Engineer: The target is the uncharacterized protein aq_532 from Aquifex aeolicus: SDYLLRAESLFSQLKDANAKEETPYLYGKVKGYYEAIKLYAVEYKEDRIKTLFTLMSKNTKKAVRGAYTEREPLTELITFEPRVYFEEYCDGIMDECFYEKHYEKEKFIELVDYFSLKRRVEFLRNHEGKYCAPFDFGMAEALFNAVSLELMQEKPDEKVLIALREKLEPILVMAEEKLRYAMKKELPCYRNRLSEHIGYWKP

The starting antibody Fv is: VH: QVTLKESGPTLVKPTQTLTLTCTFSGFSLSTFGMGVAWIRQPPGKALEWLAHIYWDDEEDYYPALENRLTITKDTSKNQVVLTMTNMDPVDTATYYCARIEGWYDSSGPFDYWGQGTLVTVSS VL: EIVLTQSPDFQSVTPKEKVTITCRASQSIGTYIHWYQQKPDQYPKLLIKYASESISGVPSRFSGSGSGTDFTLTINSLEAEDAATYYCQQSYSWPYTFGQGTKVEIK

Structure prediction before any mutation:
């Protein structure tokens, strides 16, 4: 199947709507899903490609409608919530048992430093990343969602996880640097939002 | 083993409301990306898309008919229902329900169709 | 609204001959075009999806091509059972539309 050709048709819709300028967060998110699809196409993993393409399409539809209505909502954040289990071991001579707390897929979580990625994406999401670094944040969020979806697989692919992390890291750093600069300089994207919230609870 | 079947009245008087039920098996609307559409075909004329509904409750309607159409689903019964108000003789057509292949970006392709039900609107 | 214009409206073709049906979109739709066969008094059957992708159970004599605005359905060697009306359908953007149809008869 030629999912890349189908994806190019979605970019034509975005271009016609001027989504890069009108809805930069959603445009970035669509671009991030496209980059993830390209990684899976190298490995020919059709089920993952179909899932990512569906998310790409849904965000394209929202970007086009949002450009028309001048409205750009936050969209899906997909987080992997690993189950906790306890591994028991017992000393038969002493008749004592001990347990250790473990996460499912601990190896893969550590491979991509998942909990750190999650905190960093959530920080951007909760602190005006959409306004101060819309394209980079959107793209990072989509790539992060692809990481979460891969971790949810029964047997995650280490090569894909590494490739996703490698694409995600520089984009996430750029978004974080833009937000950090905006916070330090109190740029309108950040300052205007802060002023609104401070007004509710001034000491 | 995917099947769809339309049911409902075959004769309706002008101004009445038409309710058609699509009952399907071999797939579920709880499955990610799944959708069902309604398409009609006036006698001797081309196919016309009317509406669709997806697993996540997203629904769209043909613009000129959106005031008259309502699509709903009952996932537990594997049913999708189309309601069309204020029927007119020009609405005489064979009405089909069809499965949208599991790509969320649009309505189509339609990989499985019901047999269709002819609805005649006359006094 | 995207208009799909099929050509020709009607063909009468000798068995074993090649049939070519075209579908032109009023704007670029990438490869978001699908082809259906509808035999008399039957429901439509999907033949080709996304311009050229084959469907399990459809004879290999059916093939599709095109991208952008111009699309073609080809039947390499027409069989008697292929007498039907053929429709193209776009899934690129709402509202989703069909072509007017091309009727193929056996001569």
């Amino acid at each position: 199947s030629d999912y890349l050709l189908r994806a190019e048709s979605l970019f034509s819709q975005l271009k016609d709507a001027n989504a890069k300028e009108e809805t930069p967060y959603l445009y970035g998110k669509v671009k991030g899903y496209y980059e993830a699809i390209k990684l899976y196409a190298v490995e020919y993993k059709e089920d993952r490609i179909k899932t990512l393409f569906t998310l790409m399409s849904k965000n394209t539809k929202k970007a086009v409608r949002g450009a028309y209505t001048e409205r750009e909502p936050l969209t899906e954040l997909i987080t992997f919530e690993p189950r906790v289990y306890f591994e028991e071991y017992c000393d038969g001579i002493m008749d004592e048992c001990f347990y250790e707390k473990h996460y499912e897929k601990e190896k893969f979580i550590e491979l991509v430093d998942y909990f750190s990625l999650k905190r960093r994406v959530e920080f951007l999401r909760n602190h005006e990343g959409k306004y101060c670094a819309p394209f980079d944040f959107g793209m990072a969020e989509a790539l992060f969602n692809a990481v979460s979806l891969e971790l949810m697989q029964e047997k995650p692919d280490e090569k894909v996880l590494i490739a996703l992390r490698e694409k995600l890291e520089p984009i996430l750093v750029m978004a974080e640097e833009k937000l950090r600069y905006a916070m330090k300089k109190e740029l309108p994207c950040y300052r205007n939002r802060l002023s609104e919230h401070i007004g509710y609870w001034k000491p | 083993q995917v099947t769809l079947k339309e049911s409902g009245p075959t004769l309706v008087k002008p101004t009445q409301t038409l309710t058609l039920t699509c009952t399907f098996s071999g797939f579920s609307l709880s499955t990610f990306g799944m959708g069902v559409a309604w398409i009609r075909q006036p006698p001797g004329k081309a196919l016309e898309w009317l509406a669709h509904i997806y697993w996540d409750d997203e629904e769209d309607y043909y613009p000129a008919l959106e005031n008259r159409l309502t699509i709903t689903k009952d996932t537990s019964k594997n049913q999708v229902v189309l309601t069309m108000t204020n029927m007119d003789p020009v609405d005489t057509a064979t009405y089909y329900c069809a499965r949208i292949e599991g790509w969320y970006d649009s309505s189509g392709p339609f990989d499985y169709w019901g047999q269709g039900t002819l609805v005649t609107v006359s006094s | 609204e995207i208009v799909l214009t099929q050509s020709p409206d009607f063909q009468s073709v000798t068995p074993k001959e090649k049939v070519t049906i075209t579908c032109r979109a009023s704007q670029s739709i990438g490869t978001y075009i699908h082809w259906y066969q509808q035999k008399p008094d039957q429901y439509p059957k999907l033949l080709i999806k996304y311009a050229s992708e084959s469907i399990s159970g459809v004879p290999s004599r059916f093939s599709g091509s095109g991208s952008g605005t111009d699309f073609t359905l080809t039947i390499n060697s027409l069989e008697a059972e292929d007498a039907a009306t053929y429709y193209c359908q776009q899934s690129y953007s709402w509202p989703y539309t069909f072509g007017q149809g091309t009727k193929v008869e056996i001569k």

Analyst: All structures and binding outcomes here are computed predictions, not measurements.

Engineer: Numbering runs sequentially along the heavy (H:) and light (L:) chains, and target residues have no prefix. The start has no reliable pose to show contacts. Does H:W103->Y/L:Q27->R impair binding?

Analyst: No, predicted binding improves greatly, and both swaps stay. In CDR-H3, H:Y103 rests against K50 and T51, hydrogen-bonding to T51 and the D47 backbone. In CDR-L1, L:R27 forms a salt bridge with D16. Either the new hydroxyl or the new charge could help anchor the binder.

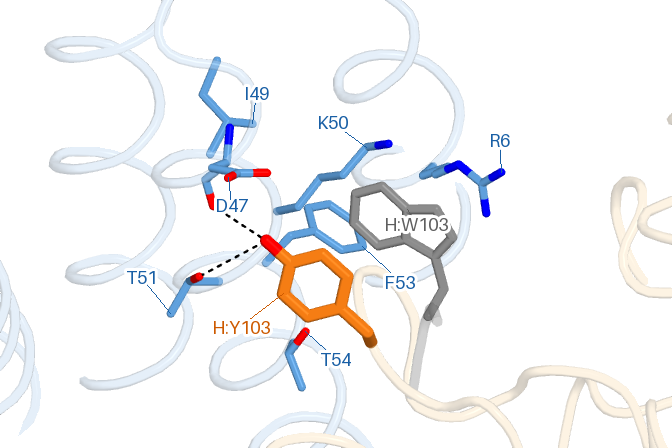
H:W103->Y is shown with the old side chain gray, the new one orange, and target residues including D47, K50 and T51 blue. Only one of the repeated predictions is pictured each time, with dashes for its possible hydrogen bonds; some don't hold up in repeat predictions, and the text doesn't count them.

Engineer: Assess whether H:E58->D/H:G102->A/L:S28->R/L:S93->Y damages binding. In CDR-H2, H:E58 pairs with K58 and touches K62. H:G102 grazes T54, and neither serine has a lasting contact.

Analyst: It doesn't; predicted binding is stable, and the swaps are dropped. H:D58 pairs with K58 and K61, and L:Y93 meets V64 and Y68, but lost hydrogen bonds from H:Y54 and H:Y103 may offset that.

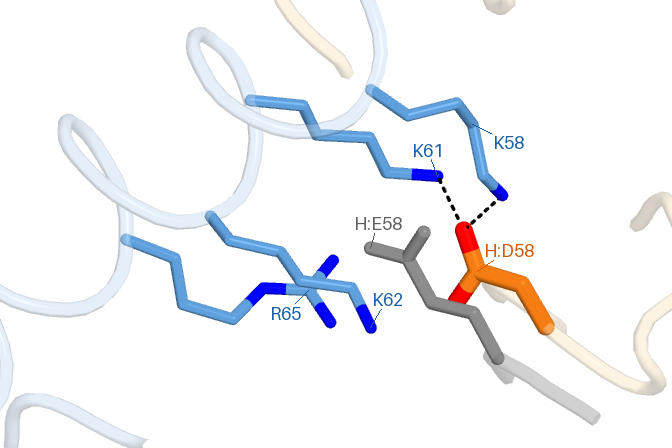
H:E58->D is shown with target K58, K61, K62 and R65.

Engineer: Does H:E58->D/L:R27->Q/L:S93->T reduce affinity? It alters the partners of K58 and D16.

Analyst: No, predicted affinity seems steady, so nothing is adopted. H:D58 keeps the K58 bridge, while L:Q27 only brushes D16 and L:T93 grazes V64. The D16 bridge looks dispensable here.

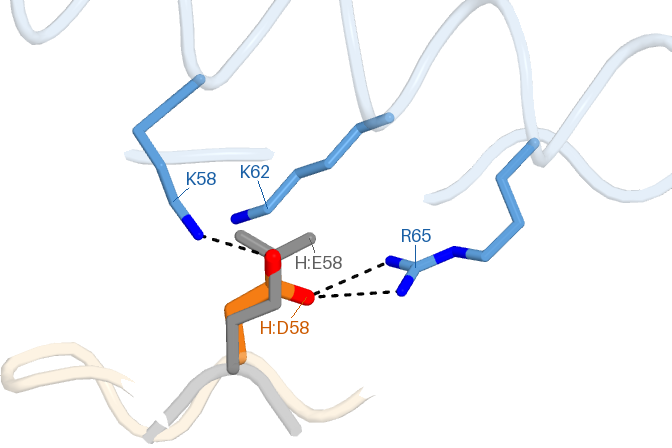
H:E58->D is shown with target K58, K62 and R65.

Engineer: Is H:E58->D/H:S107->M a poorer binder than the best design so far? H:S107, in CDR-H3, scarcely reaches S57 and K61.

Analyst: No, it is modelled as equivalent and set aside. The longer methionine reaches Q13 and S57, and H:D58 and H:D60 pair with K61. Hydrogen bonds lost by H:Y54 and H:Y104 may cancel the gain.

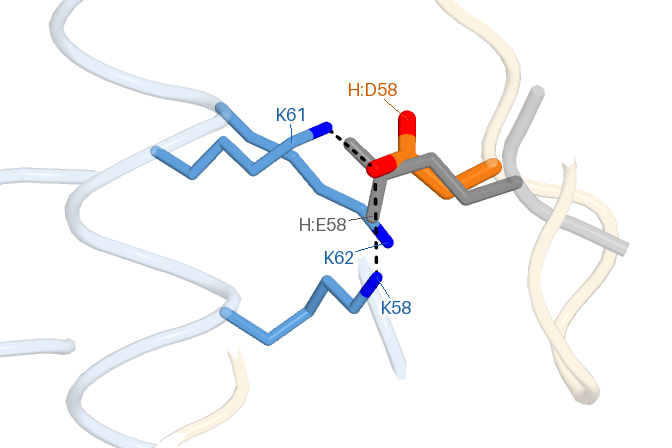
H:E58->D is shown with target K58, K61 and K62.

Engineer: Verdict on H:S107->T/L:R27->Q, replacing that same serine and the arginine paired with D16?

Analyst: Strongly detrimental in the prediction, with no reliable pose. L:Q27 was tolerated earlier, which casts suspicion on the branched threonine or the combination, but no contacts can settle it.

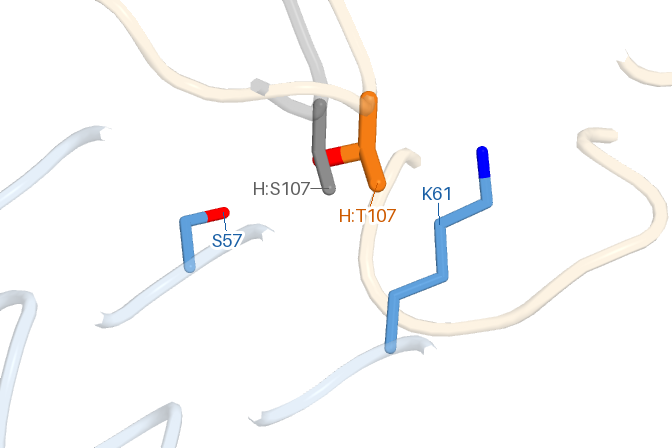
H:S107->T is shown with target S57 and K61.

Engineer: Does L:R27->Q/L:S93->D impair binding? L:R27 pairs with D16, while L:S93, in CDR-L3, has no steady partner.

Analyst: Yes, predicted binding is severely impaired, and no dependable pose emerges. Removing a positive charge while adding a negative one may be unfavorable near acidic D16.

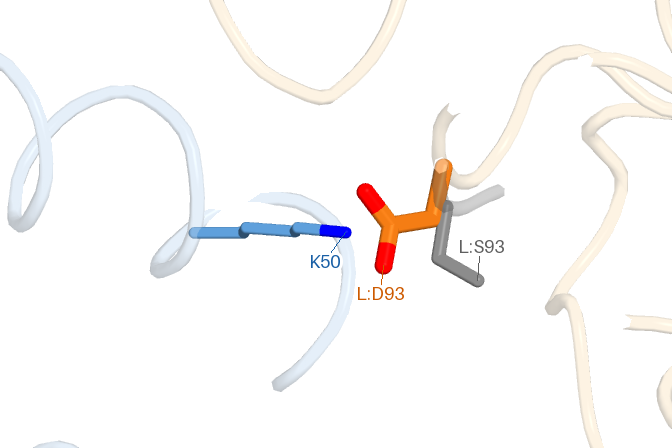
L:S93->D is shown with target K50, with the old binder laid onto the new pose.

Engineer: Assess whether H:H52->D/H:E58->D/H:E66->K/H:S107->M damages binding. H:H52 and H:S107 graze K61, H:E58 pairs with K58, and framework H:E66 brushes R65.

Analyst: It doesn't; predicted binding improves greatly, making this the best design so far. H:D58 bridges K58 and R65, H:D60 gains a bridge to K61, and H:M107 lies against Q13, T60 and K61. H:D52 only grazes K61, and H:K66 sits near the like charge of R71. Since the swaps at H:58 and H:107 were neutral together, H:D52 or H:K66 probably matters. Extra acid facing this basic helix is a plausible reason.

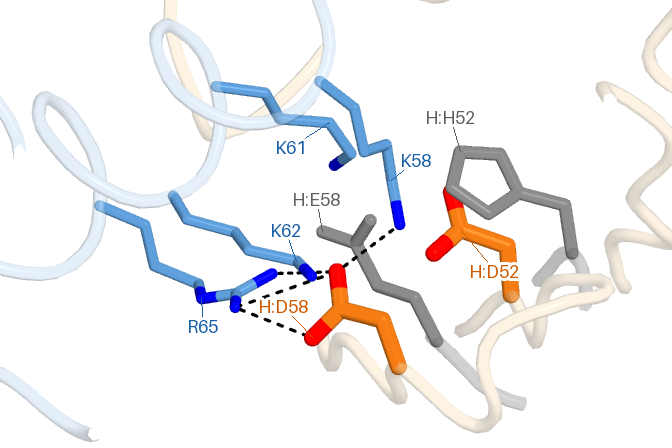
H:E58->D/H:H52->D is shown with target K58, K61, K62 and R65.

Engineer: Does L:S93->Y/L:W94->L reduce affinity? The serine still lacks a partner, and the tryptophan rests on R65 and Y68.

Analyst: No, computed affinity seems steady, and neither swap is kept. L:Y93 hydrogen-bonds to D16 and L:L94 touches K61, perhaps making up for the lost ring.

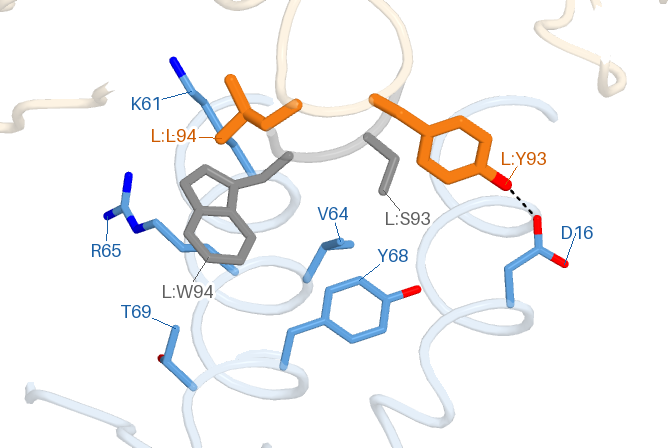
L:W94->L/L:S93->Y is shown with target residues including D16, K61, R65 and Y68.

Engineer: Is H:D52->H/H:M107->S/L:R27->Q a poorer binder than the best design so far? H:M107 contacts Q13, T60 and K61, while H:D52 skims K61 and L:R27 now only skims D16.

Analyst: Yes, it is predicted to be poorer. All three replacements make only glancing contact, and the bridge from H:D60 to K61 disappears. Lost packing and weaker charge pairing may both contribute.

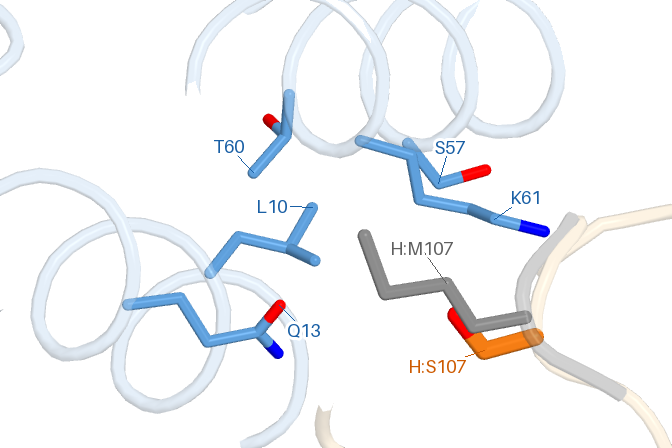
H:M107->S is shown with target residues including Q13, T60 and K61.

Engineer: Verdict on H:D60->W/L:E53->Q? H:D60 forms salt bridges with K61 and R65, and L:E53, in CDR-L2, with R6.

Analyst: Highly detrimental as modelled, leaving no trustworthy pose. Both swaps remove acids that pair with the target, and tryptophan may also crowd the helix. Their effects can't be separated.

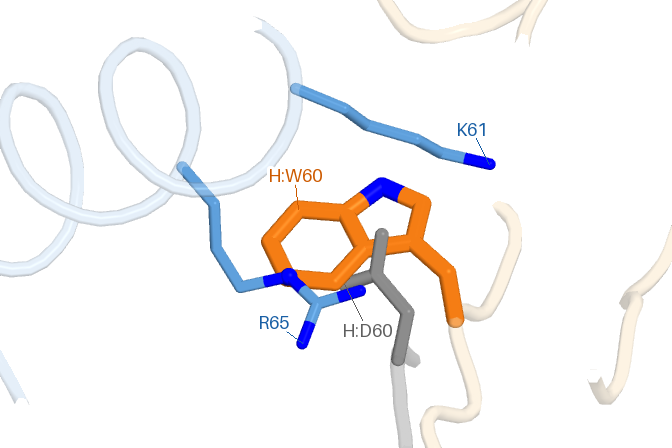
H:D60->W is shown with target K61 and R65.

Engineer: Does H:G102->A/H:M107->Q/L:S93->Y impair binding? The glycine brushes T54, the methionine meets Q13, T60 and K61, and the serine holds no contact.

Analyst: No, predicted binding improves slightly, and all three carry forward. H:Q107 hydrogen-bonds to Q13 and L:Y93 to D16, while H:A102 still just brushes T54. The new polar contacts may narrowly outweigh losses that include the bridge from L:E53 to R6.

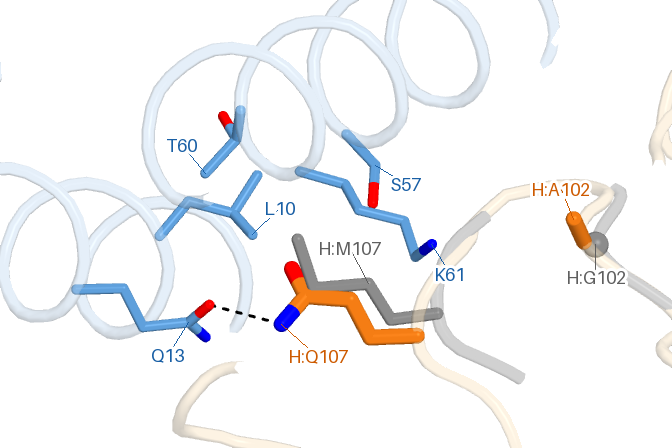
H:M107->Q/H:G102->A is shown with target residues including Q13, T60 and K61.

Engineer: Assess whether H:M34->V damages binding. This CDR-H1 methionine has no lasting target contact.

Analyst: It doesn't; expected binding is stable, and methionine stays. Valine has no steady contact either. The R6 bridge and a backbone bond between H:Y104 and T54 return, without evident benefit.

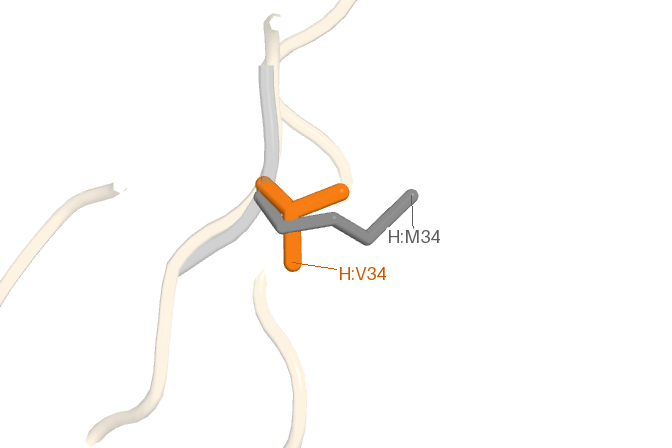
H:M34->V is shown with no target residue close enough to draw.

Engineer: Does H:Y104->W/L:Y92->L reduce affinity? H:Y104 hydrogen-bonds to D2, T54 and the Y3 backbone, and lies against R6, K50 and F53. L:Y92 bonds to D16 and the Q13 backbone.

Analyst: Yes, predicted affinity seems to decrease. H:W104 touches Y3, E46 and K50, and L:L92 touches S9, L10 and Q13, but both hydrogen-bond only through their backbones. Losing one or both tyrosine hydroxyls is a likely cause.

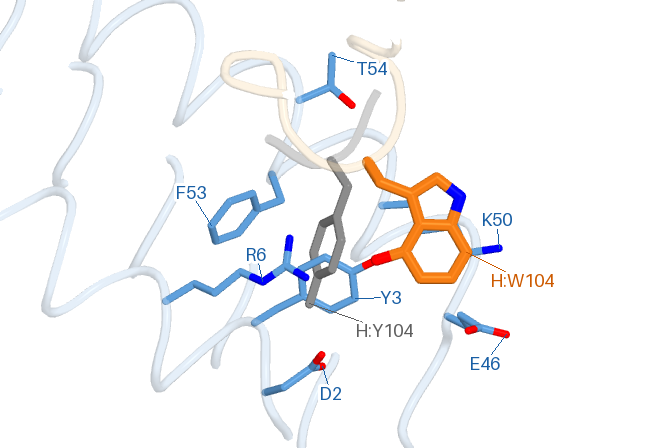
H:Y104->W is shown with target residues including D2, Y3, E46 and K50.

Engineer: Is L:R27->Q/L:W94->L/L:Y96->W a poorer binder than the best design so far? L:R27 now has no steady partner, L:W94 covers R65, Y68 and T69, and L:Y96 meets K61.

Analyst: No, it is predicted to be equivalent and isn't adopted. L:L94 retains R65 and L:W96 retains K61, suggesting that other nonpolar groups can cover these long side chains.

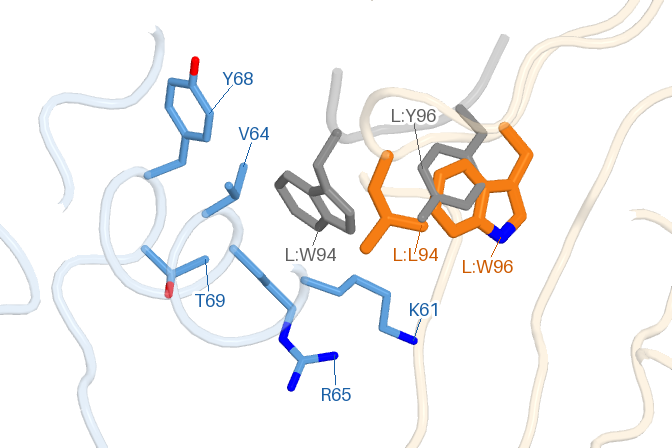
L:W94->L/L:Y96->W is shown with target residues including K61, R65 and Y68.

Engineer: Verdict on H:S106->A/L:I55->T/L:W94->L? H:S106 hydrogen-bonds with S57 and K58, L:I55 has no stable contact, and L:W94 sits as before.

Analyst: Neutral by prediction, so none is kept. H:A106 still nestles against S57 and K58 and keeps its backbone bond to S57, so a close fit may matter more than the hydroxyl. L:L94 meets K61, and L:T55 finds no partner.

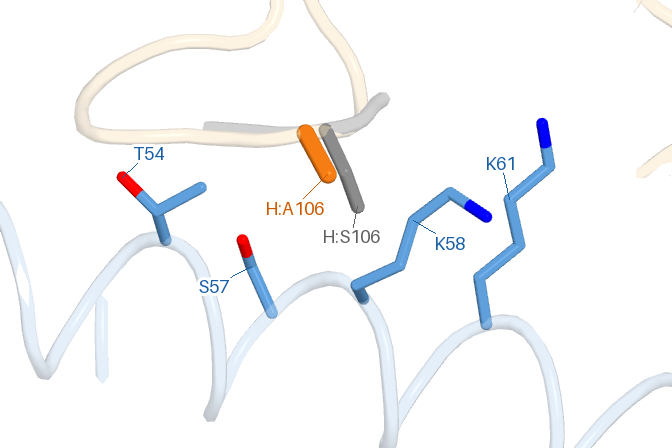
H:S106->A is shown with target T54, S57, K58 and K61.

Engineer: Which design is best overall?

Analyst: The one carrying H:H52->D/H:E58->D/H:E66->K/H:G102->A/H:W103->Y/H:S107->Q/L:Q27->R/L:S93->Y. It has a confidently modelled interface and is predicted to bind far better than the start: VH: QVTLKESGPTLVKPTQTLTLTCTFSGFSLSTFGMGVAWIRQPPGKALEWLADIYWDDDEDYYPALKNRLTITKDTSKNQVVLTMTNMDPVDTATYYCARIEAYYDSQGPFDYWGQGTLVTVSS VL: EIVLTQSPDFQSVTPKEKVTITCRASRSIGTYIHWYQQKPDQYPKLLIKYASESISGVPSRFSGSGSGTDFTLTINSLEAEDAATYYCQQSYYWPYTFGQGTKVEIK

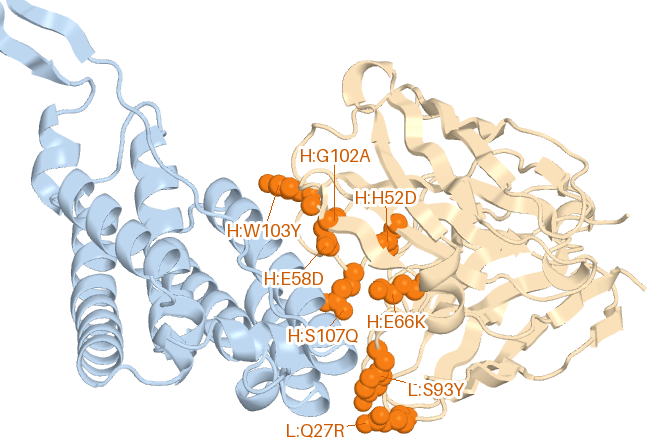
The final complex is shown with the target pale blue, the binder pale orange, and side chains that differ from the start as orange spheres.

Engineer: What does this target want from a binder?

Analyst: The predictions favor an acidic CDR-H2, with aspartates at H:52, H:56, H:58 and H:60 facing K58, K61, K62 and R65. They favor tyrosines at H:103 against K50, at H:104 beside D2 and Y3, and at L:92 beside Q13 and D16. Glutamine or methionine at H:107 reaches Q13, a small residue fits H:106, and L:94 accepts tryptophan or leucine.

They disfavor stripping the acids from H:60 and L:53, replacing the tyrosines at H:104 and L:92, and combining L:Q27 with H:T107 or L:D93. Those swaps come in pairs, so each warning applies most firmly to the pair.